A minibinder against a DUF600 family protein

The binder covers a patch of a DUF600 family protein from Actinomycetes that spans an exposed strand, a nearby loop and a helical surface with several hydrophobic side chains.

Target sequence: MEPSEQQQAVRAVAQRFVEIAPAGWARLVGNWEATRVDGRVNLNYVTLGVVDLQDRWGAGQFDFDERLYDLVVELHEAMAADGDRWTVLDLEVDADGAFRTSFGYGQPKRSLGIEDEESMGRFQDYLATWVAEHGERPQR

Starting binder, 63 residues: MSVEANVTGKTPEERQATLLALAREVREELGDELAIQFVREYFDDDGDRWLRVTGRINPYARR

In silico complex, binder last:
Amino acid sequence: MEPSEQQQAVRAVAQRFVEIAPAGWARLVGNWEATRVDGRVNLNYVTLGVVDLQDRWGAGQFDFDERLYDLVVELHEAMAADGDRWTVLDLEVDADGAFRTSFGYGQPKRSLGIEDEESMGRFQDYLATWVAEHGERPQR
Amino acid sequence: MSVEANVTGKTPEERQATLLALAREVREELGDELAIQFVREYFDDDGDRWLRVTGRINPYARR
């Protein structure tokens, strides 16, 4: 069965995310809020990585990547043209190649100045939550 | 912590350079171990375009 155009576009986003990932990553996490201003799509986003430092887990950072940004805009525009006007995209990519997406349709909170657990706190706490679930040391 | 810059009329290359400078400023202020940066582009009531980087300290970060 051939993947849908949407699935192909999501895979392209995930692939670019992997291409720019920090060395030693175990999981990549991205969240994009989409708003429209004067007919243009603007994104408010966060990207982070969980990194295997051998003796502990660490955090990895991404530099801004125009291609990743453009791919997410393209995905949003393509879905909106089909009537799917999401406002929040969550993406997780695991080092084994698996990835998961979730689309939200509520208010894009950070873009409206709302900085609560859902919009910011869960990303700030991401590594701590990861360690609680996976232990303090990576398995080899 | 947030830093922002007016990028009205700037080229994409100039906006990218501005964003990298804002991100560096956040890292220098909060420490190199900052893992979480939130990036926003928005237009204000006057129609000016802004870039904003908001940094949060990762509470699990070591030292």

All structures and outcomes here come from a computational model, and none has been checked by experiment. In the starting design, the binder's second strand pairs with the target strand at Tyr45, and its first helix meets the target loop around Phe64. This design is the initial running best. Replacements are always in the binder, and target residues are marked as such.

Trial 1 makes Phe38→Tyr, and the design ranks worse. On the second strand, Phe38 nestles among target Val46, Arg110, Met120 and Phe123. The variant cannot be placed reliably, perhaps because the added hydroxyl is costly to bury there.

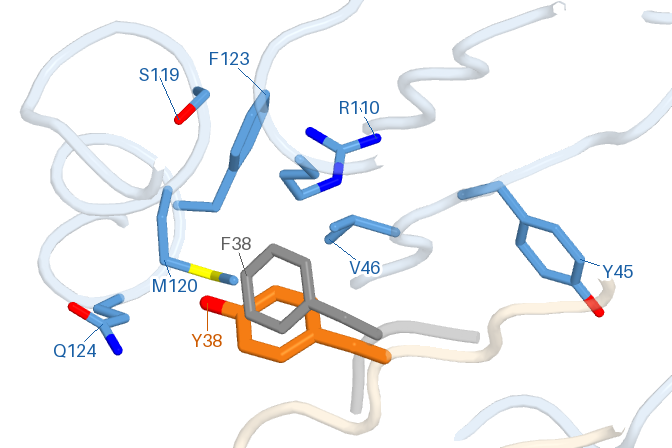
Phe38→Tyr near target Val46, Arg110, Met120 and Phe123, with the old side chain gray, the new one orange and target residues blue. These views use one predicted model apiece and draw its polar contacts as dashes; the text follows the consensus of the predictions, so the two can differ.

Trial 2 combines Phe38→Leu, Arg40→Met and Arg62→Val, and predicted binding is reduced. Binder Arg40 had rested against target Asn44, while loop residue Arg62 had no stable partner. The new contacts are uncertain. Leucine may underfill the space left by the ring, but its effect is not isolated.

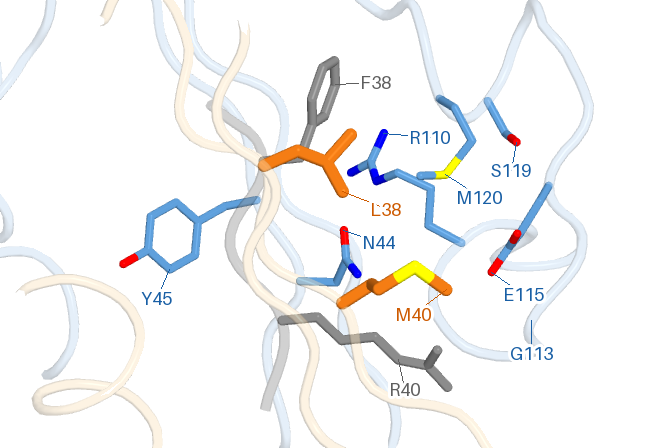
Phe38→Leu and Arg40→Met near target Asn44, Arg110 and Met120.

With Val39→Ile, Tyr42→His and Arg56→Thr, trial 3 is predicted to bind worse. Val39 had paired backbones with target Tyr45, and Tyr42 had grazed target Asn42. No dependable arrangement emerges. One possible cost is that threonine cannot form the salt bridge from third-strand Arg56 to target Glu115.

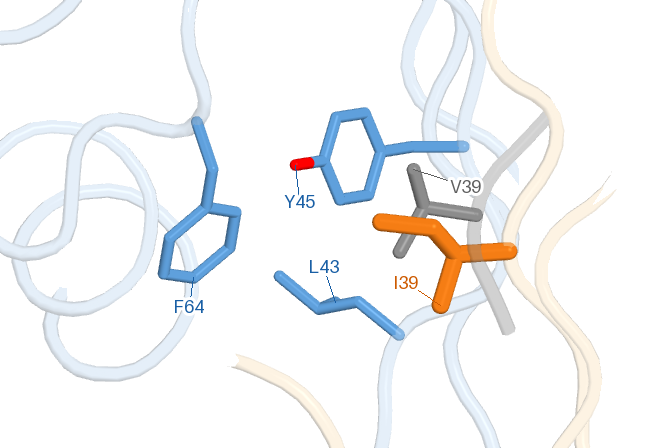
Val39→Ile near target Leu43, Tyr45 and Phe64.

Trial 4, Phe38→Gln, is less likely to bind, by the model. A polar amide replaces the ring that lay against target Met120 and Phe123, and the binder's placement becomes doubtful. The site seems to prefer a nonpolar occupant.

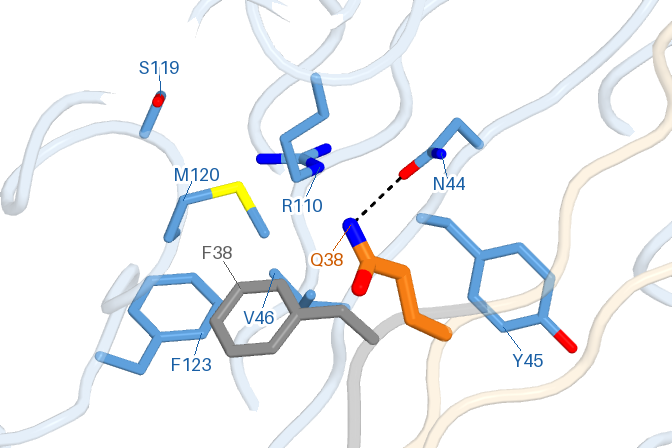
Phe38→Gln near target Val46, Met120 and Phe123.

In trial 5, Ile36→Trp, Arg56→Lys and Arg62→Lys are predicted to diminish binding. Second-strand Ile36 had leaned on target Leu48 and Phe123, where tryptophan may be too bulky. Lys56 keeps its charge but has less reach toward target Glu115. Without a trustworthy complex, both explanations are tentative.

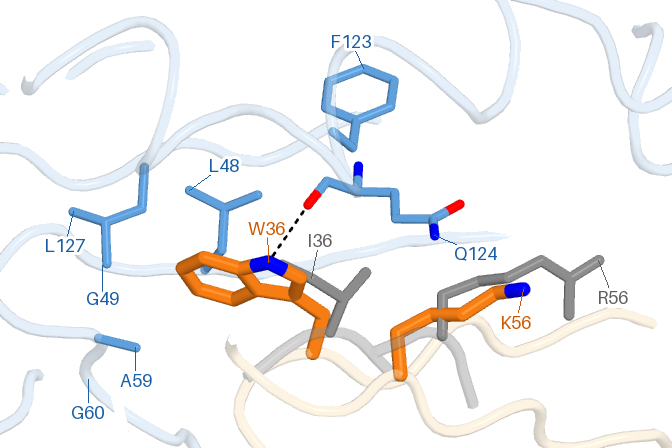
Ile36→Trp and Arg56→Lys near target Leu48, Phe123 and Gln124.

Trial 6 brings Arg27→Lys, Leu34→Val and Arg49→Met, and ranks worse. Helix residue Arg27 had a hydrogen bond to target Gln61 and a salt bridge to target Asp63. The loop backbone at Leu34 also bonded to that glutamine, while Arg49 had no lasting contact. These polar links may be disturbed, though the new geometry is unresolved.

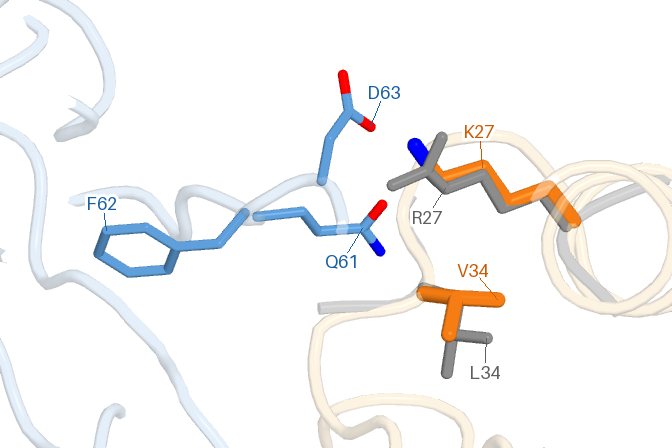
Arg27→Lys and Leu34→Val, overlaid on the earlier design's pose, near target Gln61 and Asp63.

Trial 7 makes Arg49→Trp alone, and predicted binding is reduced. This third-strand arginine had no consistent hold on the target, so contacts do not explain why the variant fails to settle.

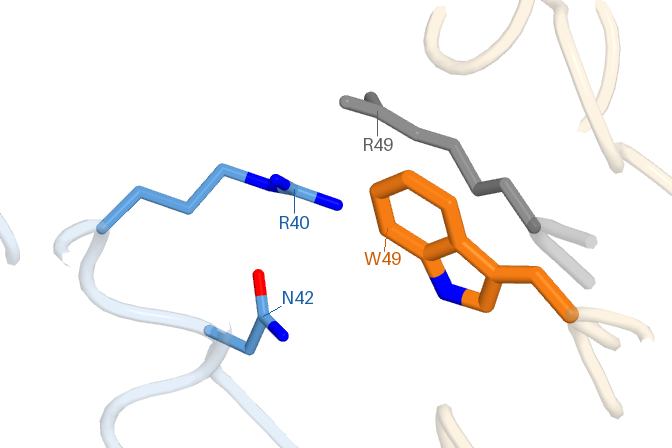
Arg49→Trp near target Arg40 and Asn42.

Trial 8, with Ala35→Leu, Ile36→Gln and Arg62→Gly, is predicted to bind worse. Loop residue Ala35 had skimmed target Leu48 and Ala59 through Gln61. Leucine might crowd that spot, and glutamine might weaken the hydrophobic contacts of position 36, but the model offers no firm placement.

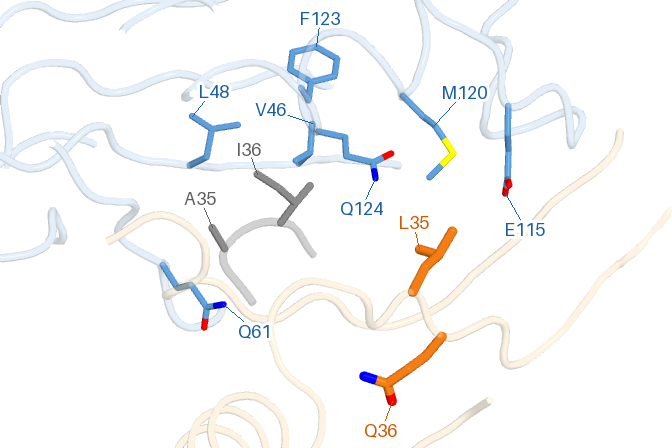
Ala35→Leu and Ile36→Gln, overlaid on the earlier design's pose, near target Leu48, Gln61 and Phe123.

Val39→Leu, in trial 9, ranks worse. Valine had met target Tyr45 through both backbone and side chain, whereas leucine's contacts are uncertain. Valine branches close to the backbone and favors strands, so the longer leucine may fit this pairing less well.

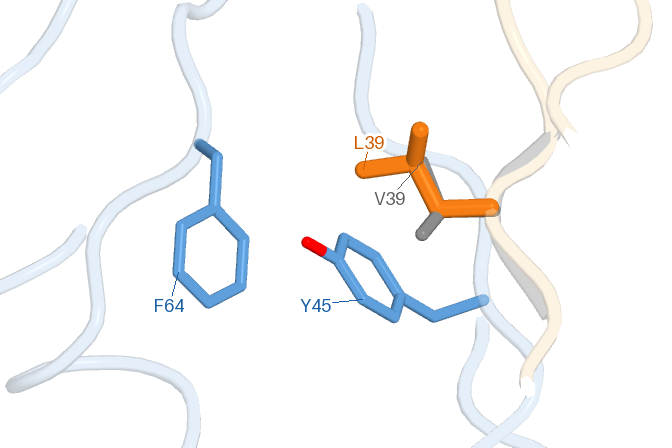
Val39→Leu near target Tyr45 and Phe64.

Trial 10 makes Glu41→Asp and ranks far better. Glutamate had only brushed target Asn42, Leu43 and Tyr69. Aspartate forms a backbone-to-backbone hydrogen bond with target Leu43 and sits against target Tyr69. The charge is unchanged, so the shorter side chain probably lets the strands close together. Binder Tyr42 and Phe43 now engage target Asn42, although Arg27 loses its salt bridge. This variant becomes the running best.

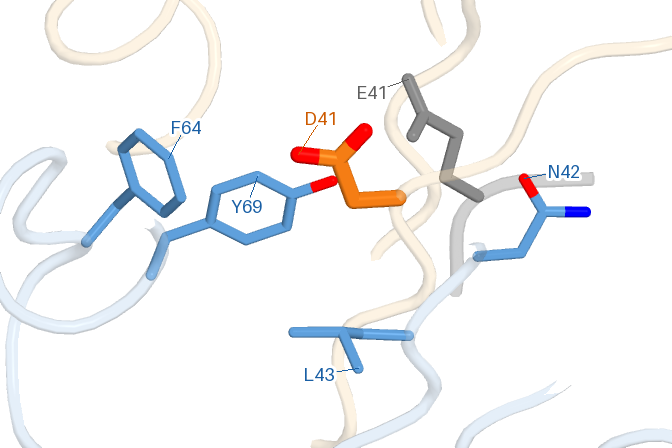
Glu41→Asp near target Asn42, Leu43 and Tyr69.

Trial 11 adds Gln16→Leu, Leu20→Arg and Phe38→Trp, and predicted binding is greatly reduced. In the helix, Gln16 had hydrogen-bonded to the backbone of target Phe64, and Leu20 had touched target Asp63. Leucine's side chain cannot make that bond, and tryptophan may overfill the Phe38 site. The complex is too uncertain to apportion blame.

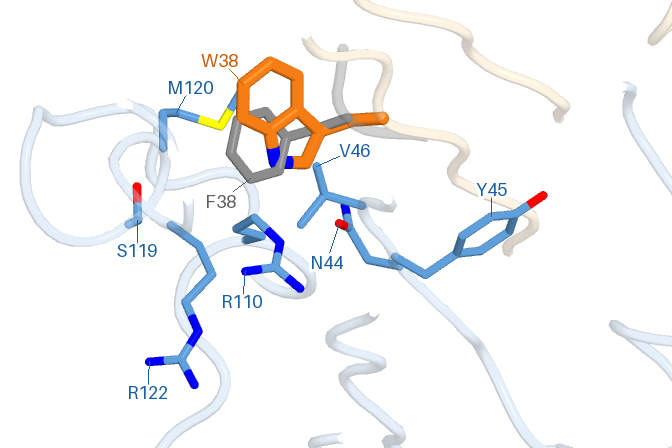
Phe38→Trp near target Val46, Arg110 and Met120.

Trial 12, Phe43→Asn, is far less likely to bind, by the model. This second-strand phenylalanine had lain against target Arg40, with its backbone bonded to target Asn42. The variant has no clear placement, possibly because a small amide lacks the broad face that a ring offers arginine.

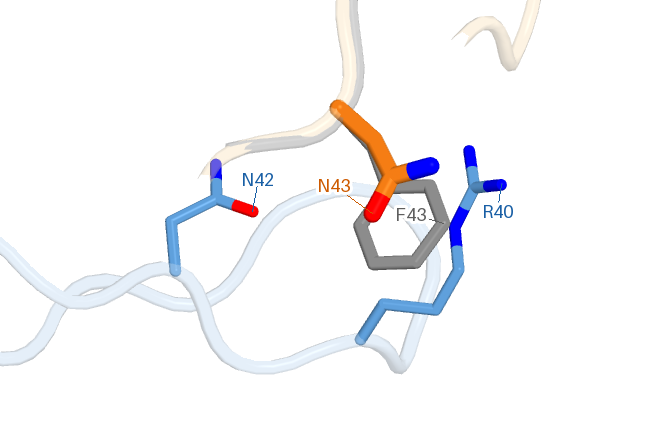
Phe43→Asn, overlaid on the earlier design's pose, near target Arg40 and Asn42.

Phe43→Pro, in trial 13, ranks far worse. Proline also removes the ring from target Arg40, and it lacks the backbone NH used in strand pairing. Either could explain why no convincing complex appears.

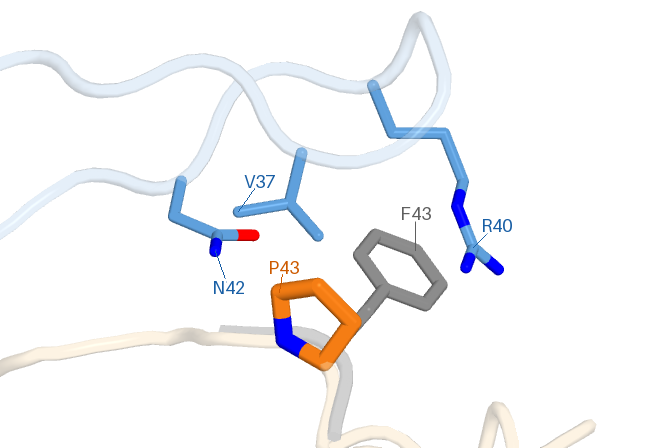
Phe43→Pro, overlaid on the earlier design's pose, near target Val37, Arg40 and Asn42.

In trial 14, Leu19→Tyr, Arg56→Ile and Ile57→Gln are predicted to diminish binding sharply. Tyr19, in the helix, keeps contact with target Phe64 and adds a hydrogen bond to the backbone of target Phe62. However, Ile56 loses target Glu115 and Met120, and loop position 57 loses its backbone bond to target Gln124. These losses plausibly outweigh the gain.

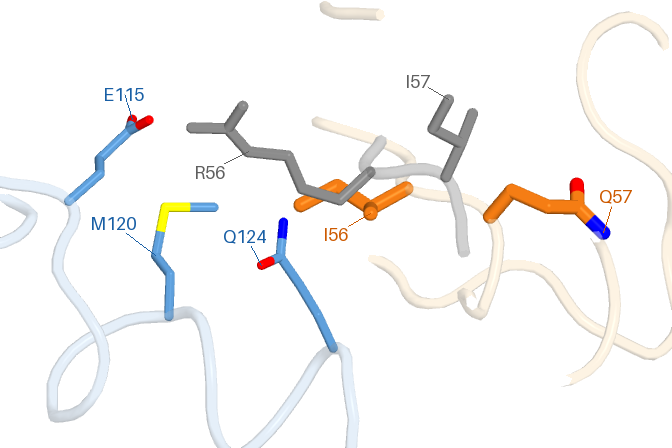
Arg56→Ile and Ile57→Gln near target Glu115, Met120 and Gln124.

Trial 15 combines Val39→Glu, Tyr42→Phe and Arg56→Leu, and is predicted to bind far worse. It puts a charge where valine met target Tyr45, removes a hydroxyl near target Asn42, and takes away the partner of target Glu115. Any of these could contribute, and the new contacts cannot be trusted.

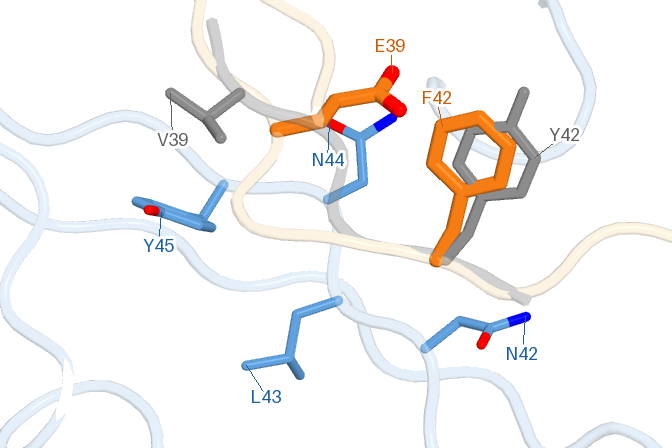
Val39→Glu and Tyr42→Phe, overlaid on the earlier design's pose, near target Asn42 and Tyr45.

Trial 16 combines Leu20→Arg, Gln37→Leu and Tyr42→Gln, and predicted binding is greatly improved. Arg20 makes a salt bridge with target Asp63, where leucine offered only a nonpolar surface. On the second strand, position 37 still makes only glancing contact, and Gln42 stays against target Asn42. Elsewhere, Tyr60 gains contact with target Leu127 and Val131. The charge pair is an appealing explanation, but it is not tested alone, and it did not rescue trial 11. All three replacements join Asp41 in the running best.

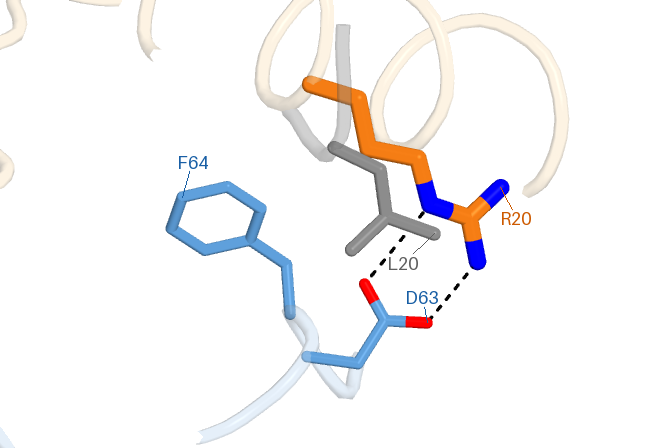
Leu20→Arg near target Asp63 and Phe64.

Trial 17, Arg40→Asp, leaves predicted binding essentially unchanged. The binder gives up a hydrogen bond to the backbone of target Ser111 and gains one to target Asn44, which may be an even trade. The replacement is not kept.

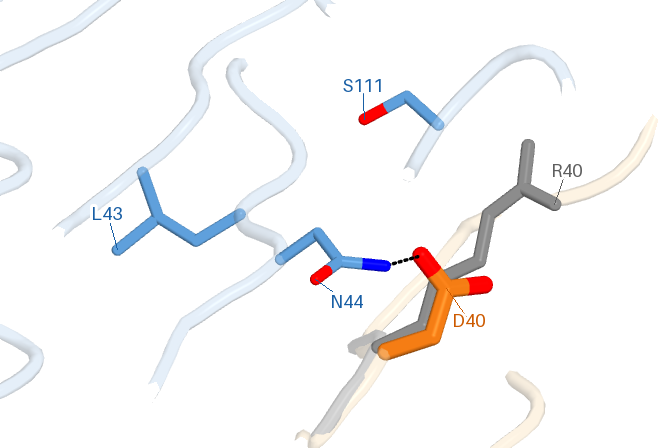
Arg40→Asp near target Leu43, Asn44 and Ser111.

Trial 18 makes Ala61→Phe and ranks about the same. This loop alanine had lightly met target Ala59 and Leu127, and phenylalanine finds no stable partner, so its bulk appears to go unused. The running best stands.

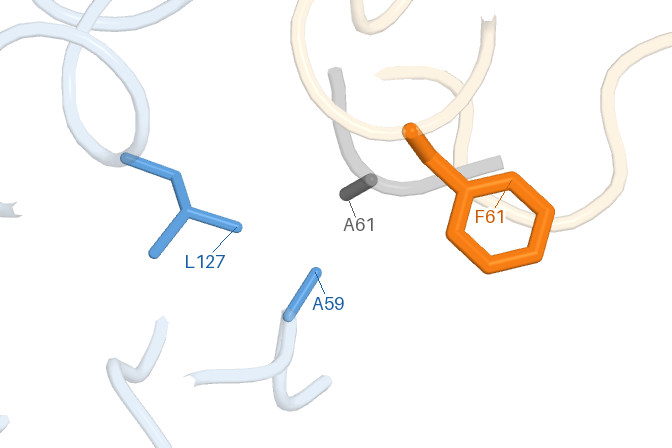
Ala61→Phe near target Ala59 and Leu127.

The overall best is the design from trial 16, which carries Leu20→Arg, Gln37→Leu, Glu41→Asp and Tyr42→Gln. It ranks far better than the start, and its interface is predicted with confidence.

Final sequence: MSVEANVTGKTPEERQATLRALAREVREELGDELAILFVRDQFDDDGDRWLRVTGRINPYARR

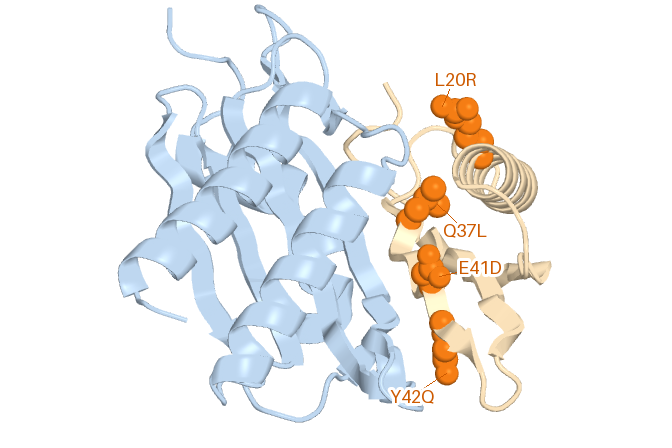
The whole final complex, with the target pale blue, the binder pale orange and side chains that differ from the start as orange spheres.

The predictions favor a binder strand paired closely with target Leu43 and Tyr45, using compact Val39 and Asp41 in preference to longer side chains. Flanking them, they favor Phe38 among target Val46, Met120 and Phe123, and Phe43 against target Arg40. Tyrosine or glutamine at 38, leucine at 39, asparagine or proline at 43, and tryptophan at 49 each reduce predicted binding on their own and are best avoided.

With less certainty, because the evidence comes from grouped replacements, the predictions favor Arg20 facing target Asp63, Arg56 facing target Glu115, and a medium-sized hydrophobic residue at 36. Binder positions 40 and 61 each tolerate the one replacement tested there alone, with no predicted gain.